The target is a NUDIX hydrolase from Rhizobiaceae.

Target sequence: MPDLQPLQTSGFIADESRASVGKGRVLQMAFIPFKGAKIALLFQGQLLAYQRDHKPDIPFPGMWDLPGGGREDDESPVECAIRETREEFDIAIDPEWIVWTRYYPALITTVPGSYFLVGKLEDGFGPIRFGDEGQQWAMMSIADFLDHPDVVESLKSRLRDYLVENI

Starting minibinder sequence: SSGVSEEEQERAARQLIDSVSPEMIKKIMEEMKKRNADPDNPEQVVEVLGEVFDEFDFEGVDHLALLDPSFILKLYRMIEEKQ

Modelled complex:
């Protein structure tokens, strides 16, 4: 039965007081097995997005995407998002910037789901040094991201979940 | 599922069909046949799609959660036409 009632609620059951002792303790929060993580990094009403390469044999060619990627080793969702963001944008995310985390189960029970995170960047987070994967990056307003037909559609839906909960 | 408009589902299906490879299409059709899956049964169709997308580590697997049963069947017919 896909979409069984989760034994956990929205992914992390974060205890922010326990997370303040050090980055390692924040990264040890309980999480559900997952295949990947994506993160909306917000700054002054905009988010960091990148445009995927327009190559024939890759999925979503030329479409706008968010930082993140597949899980490596035994990393947590936060560790995954931090690693991917460092690799692609040379940004060192402080785990305390993470303000929202949600697990999205796969439709079938034999496939792990994925995490979507929201982080609020602080002044001095840059500069950005964009890697080789993708055509360009931009700080895009949230409205433009949600209205853009060439943004990977599942990311819009997940960003809306955050916005509805945090109005 | 809740709050996903028909327009959003259409875009999600279009993005999927534009991203599936010939190799994925071939495997989907093989699995449908191997399982004697009913192409008019969205639960059986989505199970094949999800398992094949996972086998290929296809980034589009998350789009399946946006699609109501009628759009799962619509996507499958689009895949059949592309084969």
């Amino acid at each position: 039965m896909p979409d069984l009632q989760p034994l956990q609620t929205s992914g992390f059951i974060a205890d922010e007081s326990r997370a303040s002792v050090g980055k390692g303790r924040v990264l040890q929060m309980a999480f559900i097995p997952f295949k990947g993580a994506k993160i909306a990094l917000l700054f002054q009403g905009q988010l960091l997005a990148y445009q995927r390469d327009h190559k024939p044999d890759i999925p979503f060619p030329g479409m706008w995407d968010l930082p993140g990627g597949g899980r490596e080793d035994d990393e947590s969702p936060v560790e995954c998002a931090i690693r991917e963001t460092r690799e692609e944008f040379d940004i060192a995310i402080d785990p305390e910037w993470i303000v929202w985390t949600r697990y999205y189960p796969a439709l079938i029970t034999t496939v792990p789901g994925s995490y979507f995170l929201v982080g609020k960047l602080e002044d001095g987070f840059g500069p950005i040094r964009f890697g080789d994967e993708g055509q360009q990056w931009a700080m895009m307003s949230i409205a433009d991201f949600l209205d853009h037909p060439d943004v990977v559609e599942s990311l819009k839906s997940r960003l809306r979940d955050y916005l509805v909960e945090n109005i | 599922s809740s709050g996903v408009s028909e327009e959003e589902q259409e875009r999600a299906a279009r993005q999927l069909i534009d991203s599936v490879s010939p190799e994925m299409i071939k495997k989907i059709m093989e699995e449908m046949k191997k399982r004697n899956a009913d192409p008019d049964n969205p639960e059986q169709v989505v199970e094949v799609l999800g398992e094949v997308f996972d086998e290929f580590d296809f980034e589009g697997v998350d789009h399946l959660a946006l699609l109501d049963p009628s759009f799962i069947l619509k996507l499958y017919r689009m895949i059949e036409e592309k084969q």

All structures and outcomes here are model predictions, untested by experiment.

## Step 1: S21->T

Binder S21 sits in a loop and makes no consistent contact with the target. With S21->T, predicted binding stays level. Threonine finds no partner either, which probably explains the indifference. The starting design remains the template.

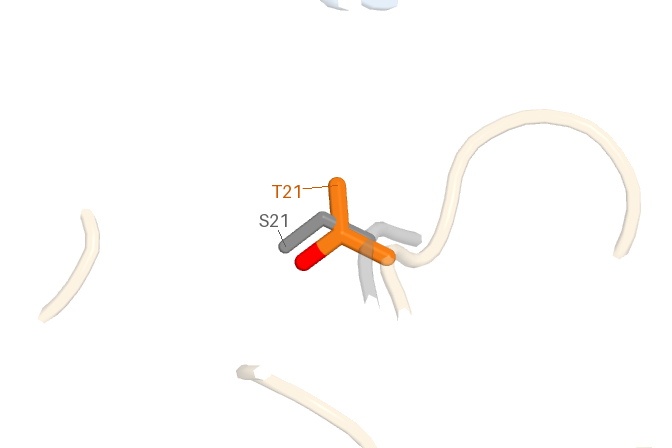
S21->T, with no target residue near enough to draw; close-ups show old side chains in gray, new ones in orange and target residues in blue. The close-ups each come from a single predicted structure, whose polar contacts are dashed; the text follows the consensus of the predictions, so the two can differ.

## Step 2: E51->P, L66->H

Binder E51, in helix 3, rests against target I108, while L66, in helix 4, lies against target E153 and S154. With both substitutions, the complex is predicted to form much less readily.

P51 only grazes I108, H66 keeps just S154, and binder H63 loses its hydrogen bond to the target's E153 backbone. Proline may strain helix 3, or histidine may fit the leucine's place poorly. The template stays.

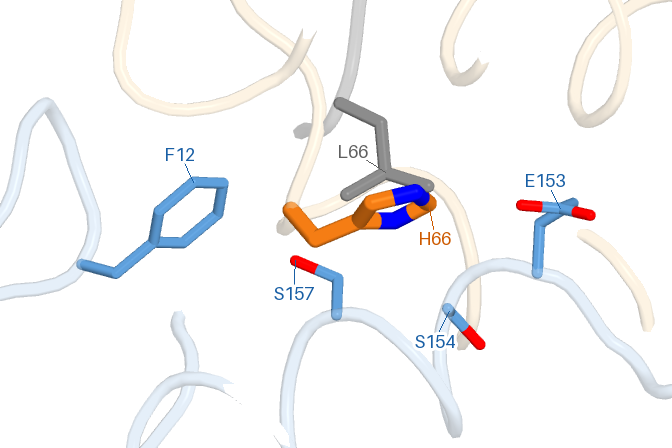
L66->H beside target F12, E153, S154 and S157.

## Step 3: V46->L, E51->F

Both sit in binder helix 3, where V46 brushes target L107 and I108, and E51 leans on I108. My read on this pair: probably no real difference in predicted affinity.

Neither larger side chain makes much contact, and binder D54 loses its salt bridge to target K35. Position 51 seems not to need glutamate, but extra hydrophobic bulk here appears to add little. Neither substitution is kept.

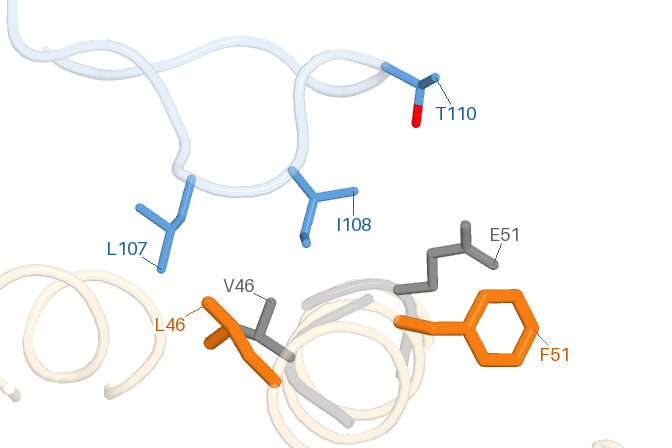
E51->F and V46->L near target L107, I108 and T110.

## Step 4: R14->L, E59->Q, D62->G, A65->M

Binder R14 has no regular partner. In helix 4, E59 forms a salt bridge with target R52 and touches P59 and F60, D62 pairs with target R158, and A65 meets target L107. Together, the changes make the modelled hold much looser.

Both salt bridges disappear. Q59 retains only F60, M65 still meets L107, and L14 stays unengaged. Losing the acids that face the target's arginines is a likely cause, though no substitution is isolated. All are discarded.

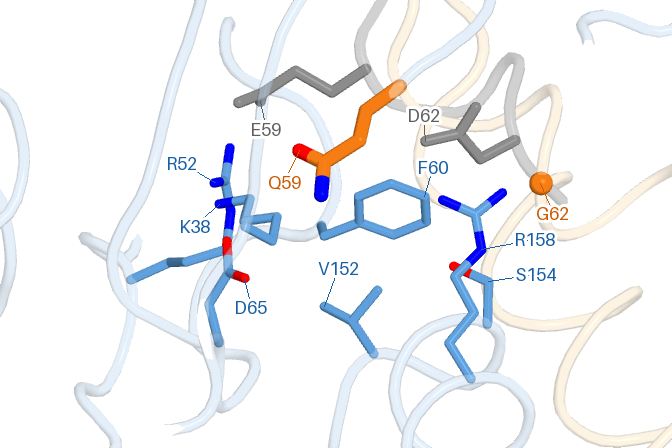
E59->Q and D62->G among target K38, R52, F60, D65, S154 and R158.

## Step 5: Q15->D, L64->M

Binder Q15, in helix 1, lies against target F60 and M63 and hydrogen-bonds to the backbone of V151 and E153. Binder L64, in helix 4, skims target L107. Given these substitutions, predicted binding drops sharply.

M64 meets L107 more fully. D15 still touches F60 and M63, but loses the backbone bonds and puts negative charge near E153. Aspartate is shorter and lacks glutamine's amide donor, so I suspect position 15. The template is unchanged.

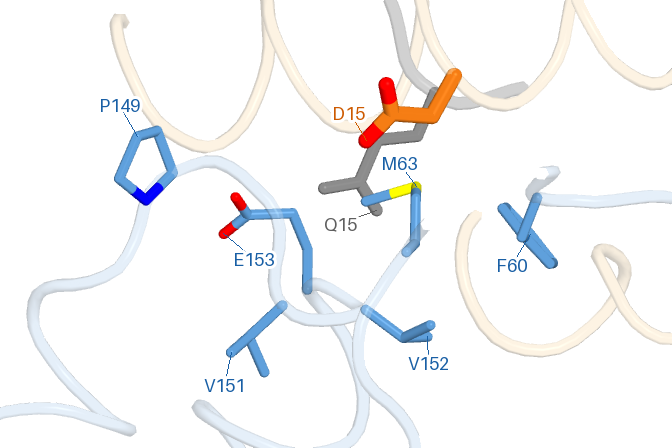
Q15->D with target F60, M63, V151 and E153.

## Step 6: H63->Y

Binder H63, in helix 4, nestles among target F60, V152, E153 and S154, bonding to the E153 backbone. If it becomes tyrosine, the complex is expected to form less readily.

Y63 keeps all these contacts, so they do not explain the loss. The larger ring may be awkward to accommodate. The template keeps histidine.

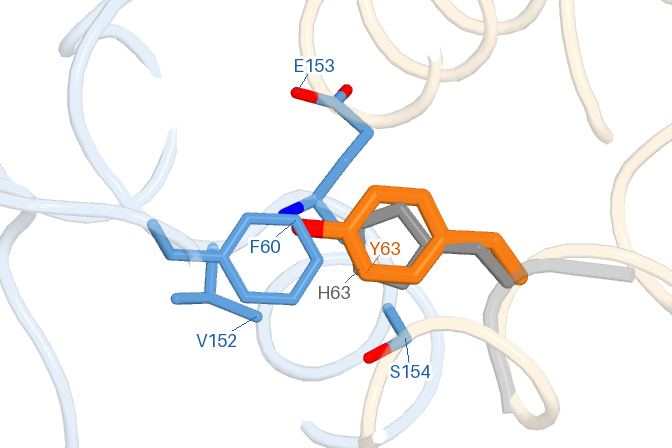
H63->Y against target F60, V152, E153 and S154.

## Step 7: Q15->F, D57->W

Binder Q15 bonds to the target backbone at V151 and E153, and the binder's loop residue D57 pairs with target K35. My read: probably a large loss in predicted affinity.

The model cannot place this binder reliably, so there are no new contacts to interpret. Phenylalanine, like aspartate, lacks the amide that may anchor helix 1, although tryptophan could also contribute. Both are dropped.

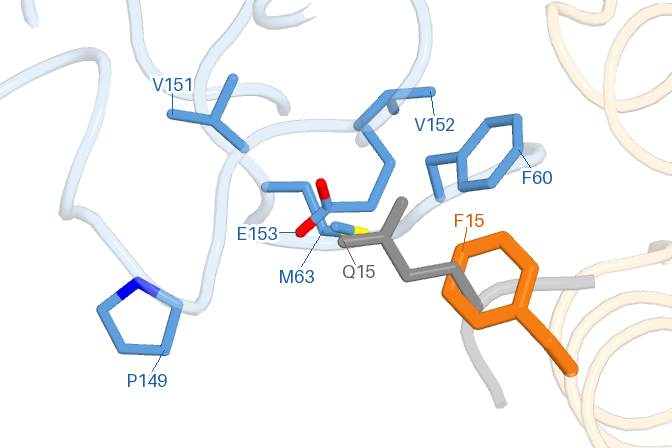
Q15->F with target F60, M63, V151 and E153.

## Step 8: G50->Q, A65->Q

Binder G50, in helix 3, hardly reaches target I108, and A65 touches target L107. Effect of the paired change on the predicted hold: tighter.

Q50 lies along L107 and I108 and bonds to the L107 backbone. Q65 keeps L107 and adds hydrogen bonds to the target's P105 backbone and R158. Long polar side chains plausibly suit this loop, which offers both nonpolar surface and exposed backbone, but their shares cannot be separated. This becomes the template.

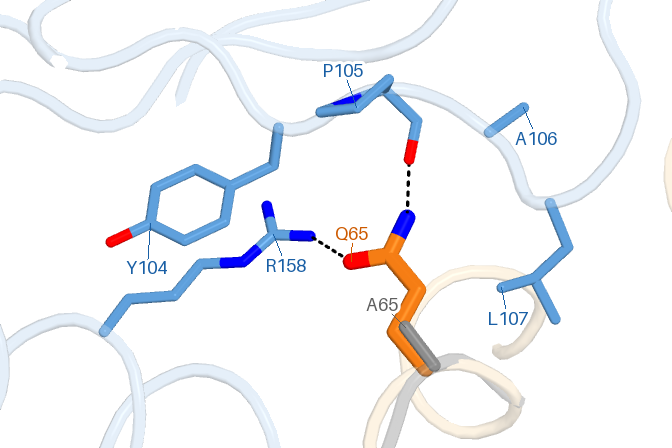
A65->Q among target P105, A106, L107 and R158.

## Step 9: G60->L

Binder G60, in helix 4, makes only glancing contact with target F60. With leucine there, predicted binding rises.

L60 settles against target P59 and F60. It likely covers nonpolar surface that glycine leaves open, and may also steady the helix. Nearby, binder D57 gains a salt bridge to target R52, while F58 and E59 leave target P59. L60 joins the template.

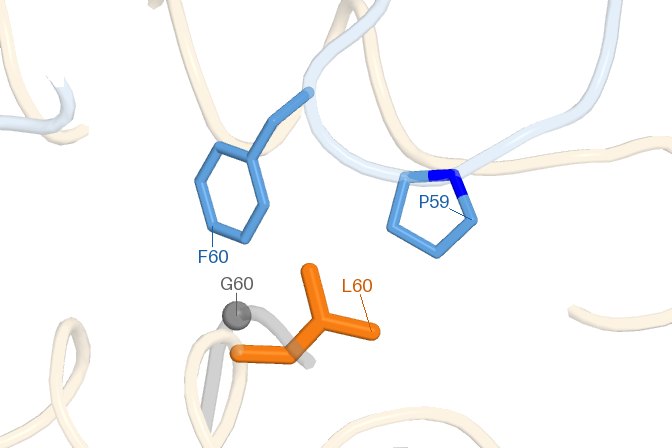
G60->L against target P59 and F60.

## Step 10: S21->T, Q50->E, D57->S, H63->N

In this template, binder S21 touches target D57, and Q50 bonds to the target's L107 and I108 backbone. Binder D57 pairs with target R52 and touches P59, while H63 contacts target F60 and V152 through S154. With all four substitutions, the complex is predicted to form more readily.

E50 keeps the backbone bonds and spreads across target A106, L107, I108 and V111. The compact N63 retains F60 and bonds to both the backbone and side chain of S154. T21 behaves like serine, and S57 gives up the salt bridge. A better fit at 50 or 63 is plausible but unproven. All four enter the template.

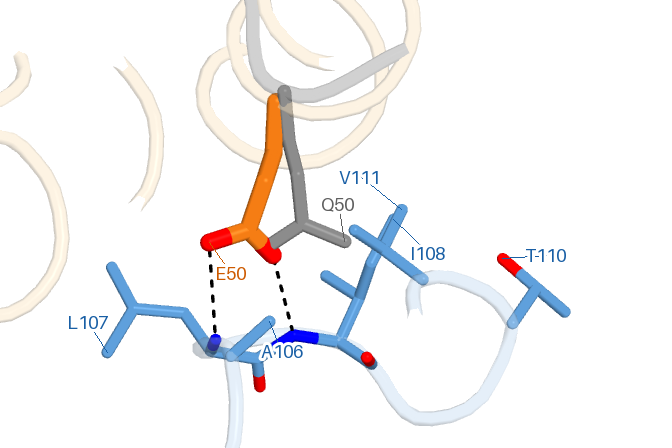
Q50->E along target A106, L107, I108, T110 and V111.

## Step 11: L67->Y

Binder L67, in the loop after helix 4, lightly touches target L107. My read on tyrosine here: probably a loss in predicted affinity.

Y67 engages L107, but neighbouring L66 comes away from target E153 and S154. The ring may shift the end of helix 4, costing more than it gains. The template stands.

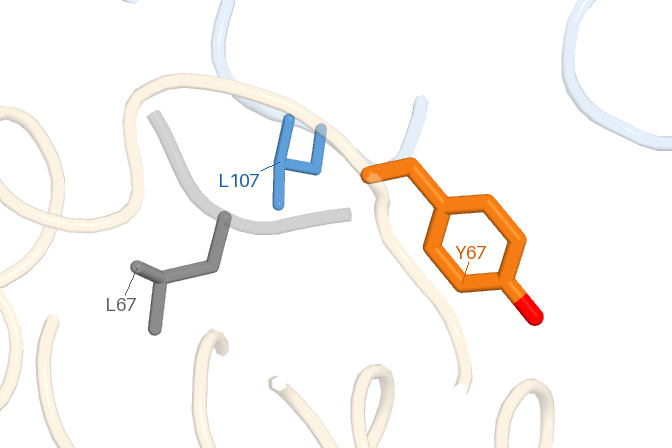
L67->Y near target L107, with the old binder overlaid on the new pose.

## Step 12: F58->D, L64->Y

In the current template, binder F58 of helix 4 sits among target K35, G36, K38, G69, G70 and S114, while L64 skims target L107. Effect of these changes on the modelled hold: looser.

Y64 gains contact with L107, but D58 keeps only K35. Glycines and lysine stems offer a surface that an aromatic ring can cover, and uncovering it probably accounts for some of the loss. Neither is retained.

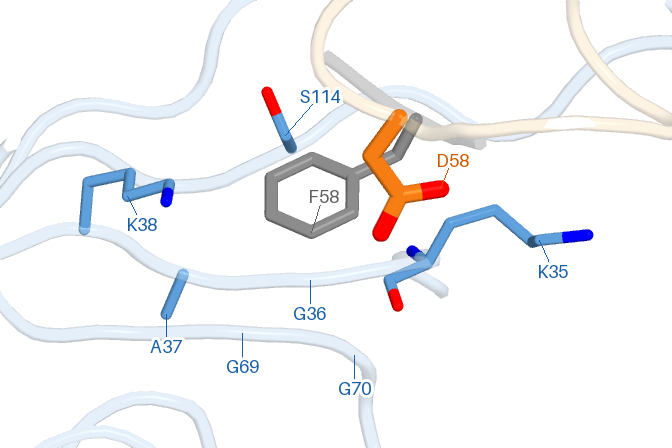
F58->D beside target K35, G36, K38, G69, G70 and S114.

## Step 13: E8->K

Binder E8, in helix 1, forms a salt bridge with target R160 but also lies near the like-charged E153. With the charge reversed, predicted binding stays about level.

K8 rests against R160 despite their shared positive charge. Either residue has an unfavourable neighbour, which may explain the lack of preference. E8 stays.

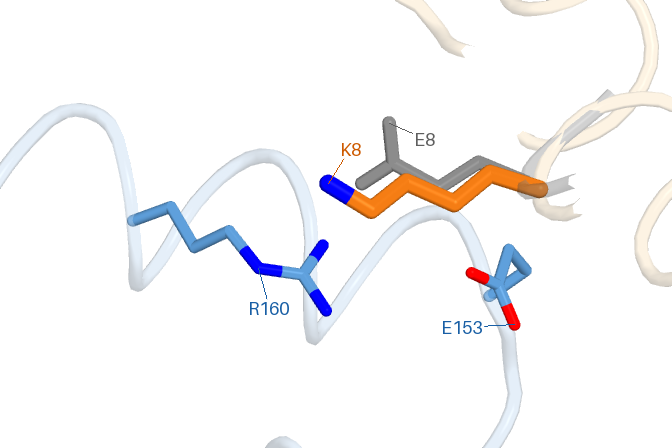
E8->K near target E153 and R160.

## Step 14: E8->H, A12->L, F58->L, D62->S

Binder E8 pairs with target R160, A12 touches target E153, and F58 covers the patch around target G36 and G69. Binder D62 bonds to target S114 and pairs with R158. With these substitutions, the complex is expected to form far less readily.

H8 and L12 both contact E153, but L58 loses K38, G70 and S114, and S62 forfeits the hydrogen bond and salt bridge. Steps 4 and 12 also point to 62 and 58, without isolating either. The template is unchanged.

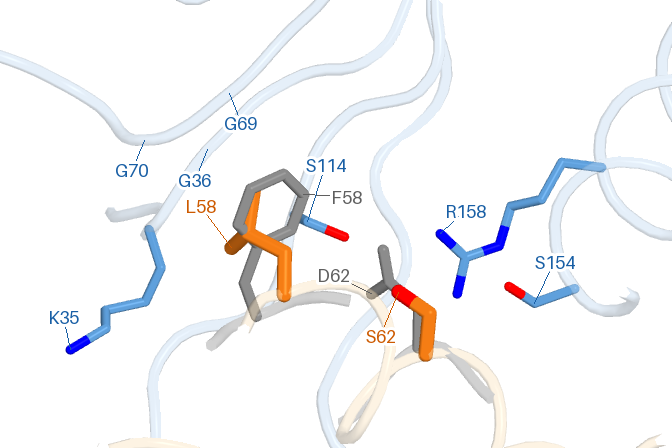
F58->L and D62->S with target K35, G36, G69, G70, S114 and R158.

## Step 15: I72->F

Binder I72, in helix 5, just reaches target L107. My read on phenylalanine: probably no real change in predicted affinity.

F72 and binder L64 now meet L107, while binder V46 lets go of it. Contact seems largely to be redistributed. I72 is retained.

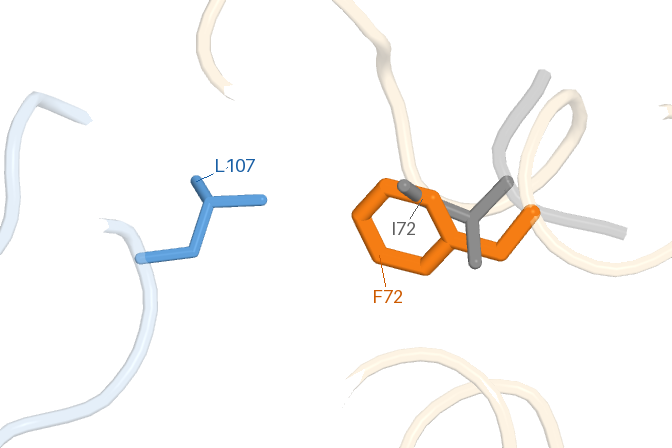
I72->F next to target L107.

## Step 16: E50->G, Q65->S

Binder E50 lies along target A106, L107, I108 and V111, with backbone hydrogen bonds. Q65 by now only brushes target P105, L107 and R158. Effect of both changes on the predicted hold: neither tighter nor looser.

G50 gives up the bonds and most contact, while S65 gains a bond to the L107 backbone. Serine may compensate, or E50 may matter less than its contacts suggest. The template keeps E50 and Q65.

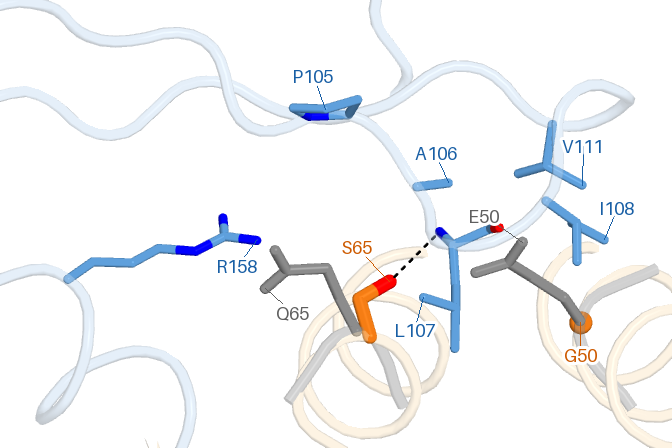
E50->G and Q65->S around target P105, L107, I108, V111 and R158.

## Step 17: E47->Q, D54->E, F58->Y, V61->P

In binder helix 3, E47 touches target I108, and D54 pairs with target K35 and meets V111. In helix 4, F58 covers the glycine-rich patch and V61 touches target A106 and V111. Given all four substitutions, predicted binding drops steeply.

Q47 keeps I108, but E54 and Y58 have no lasting contact, and P61 merely grazes K35. Proline may distort helix 4, or tyrosine's hydroxyl may not fit the patch. None is carried forward.

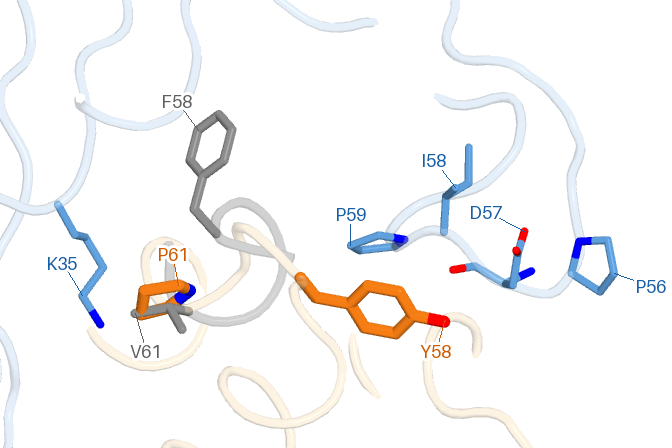
F58->Y and V61->P near target K35, P56, D57, I58 and P59, with the old binder overlaid on the new pose.

## What the target wants

The best design is the template from step 10: SSGVSEEEQERAARQLIDSVTPEMIKKIMEEMKKRNADPDNPEQVVEVLEEVFDEFSFELVDNLQLLDPSFILKLYRMIEEKQ

It carries S21->T, G50->E, D57->S, G60->L, H63->N and A65->Q. Its predicted binding is far better than the start's, and its interface is modelled with confidence.

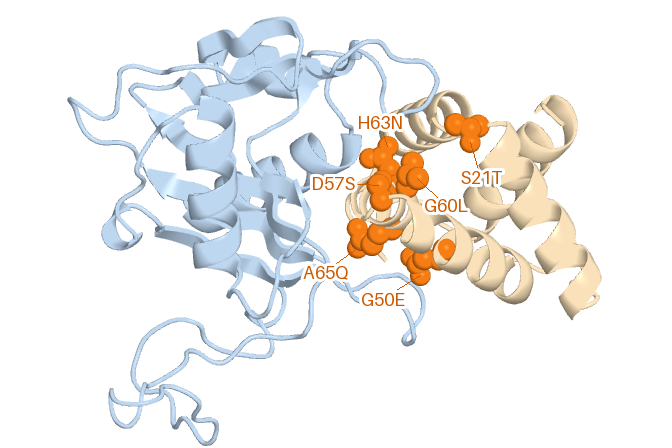
The final complex, with the target pale blue, the binder pale orange and side chains that differ from the start as orange spheres.

The predictions favor a binder built around helices 1 and 4. Glutamine at 15 bonds to the target backbone around V151 and E153, and leucine at 60 covers target P59 and F60, the only gain traced to a single substitution. Evidence from combined substitutions supports phenylalanine at 58 on the target's G36 and G69 patch, glutamate at 59 facing K38 and R52, and aspartate at 62 facing R158. It also supports a compact polar residue at 63 and leucine at 66, both beside target S154.

Polar side chains at binder 50 and 65 suit the target's L107 loop, though neither needs to be long. Positions 8 and 21 appear tolerant.

The predictions argue against tyrosine at 63 or 67 and, less directly, against replacing Q15 or F58, removing the acids at 59 and 62, or putting proline in the contacting helices. Extra bulk toward target L107 and I108 from binder 46, 51, 64 or 72 brings no predicted gain in the designs tried.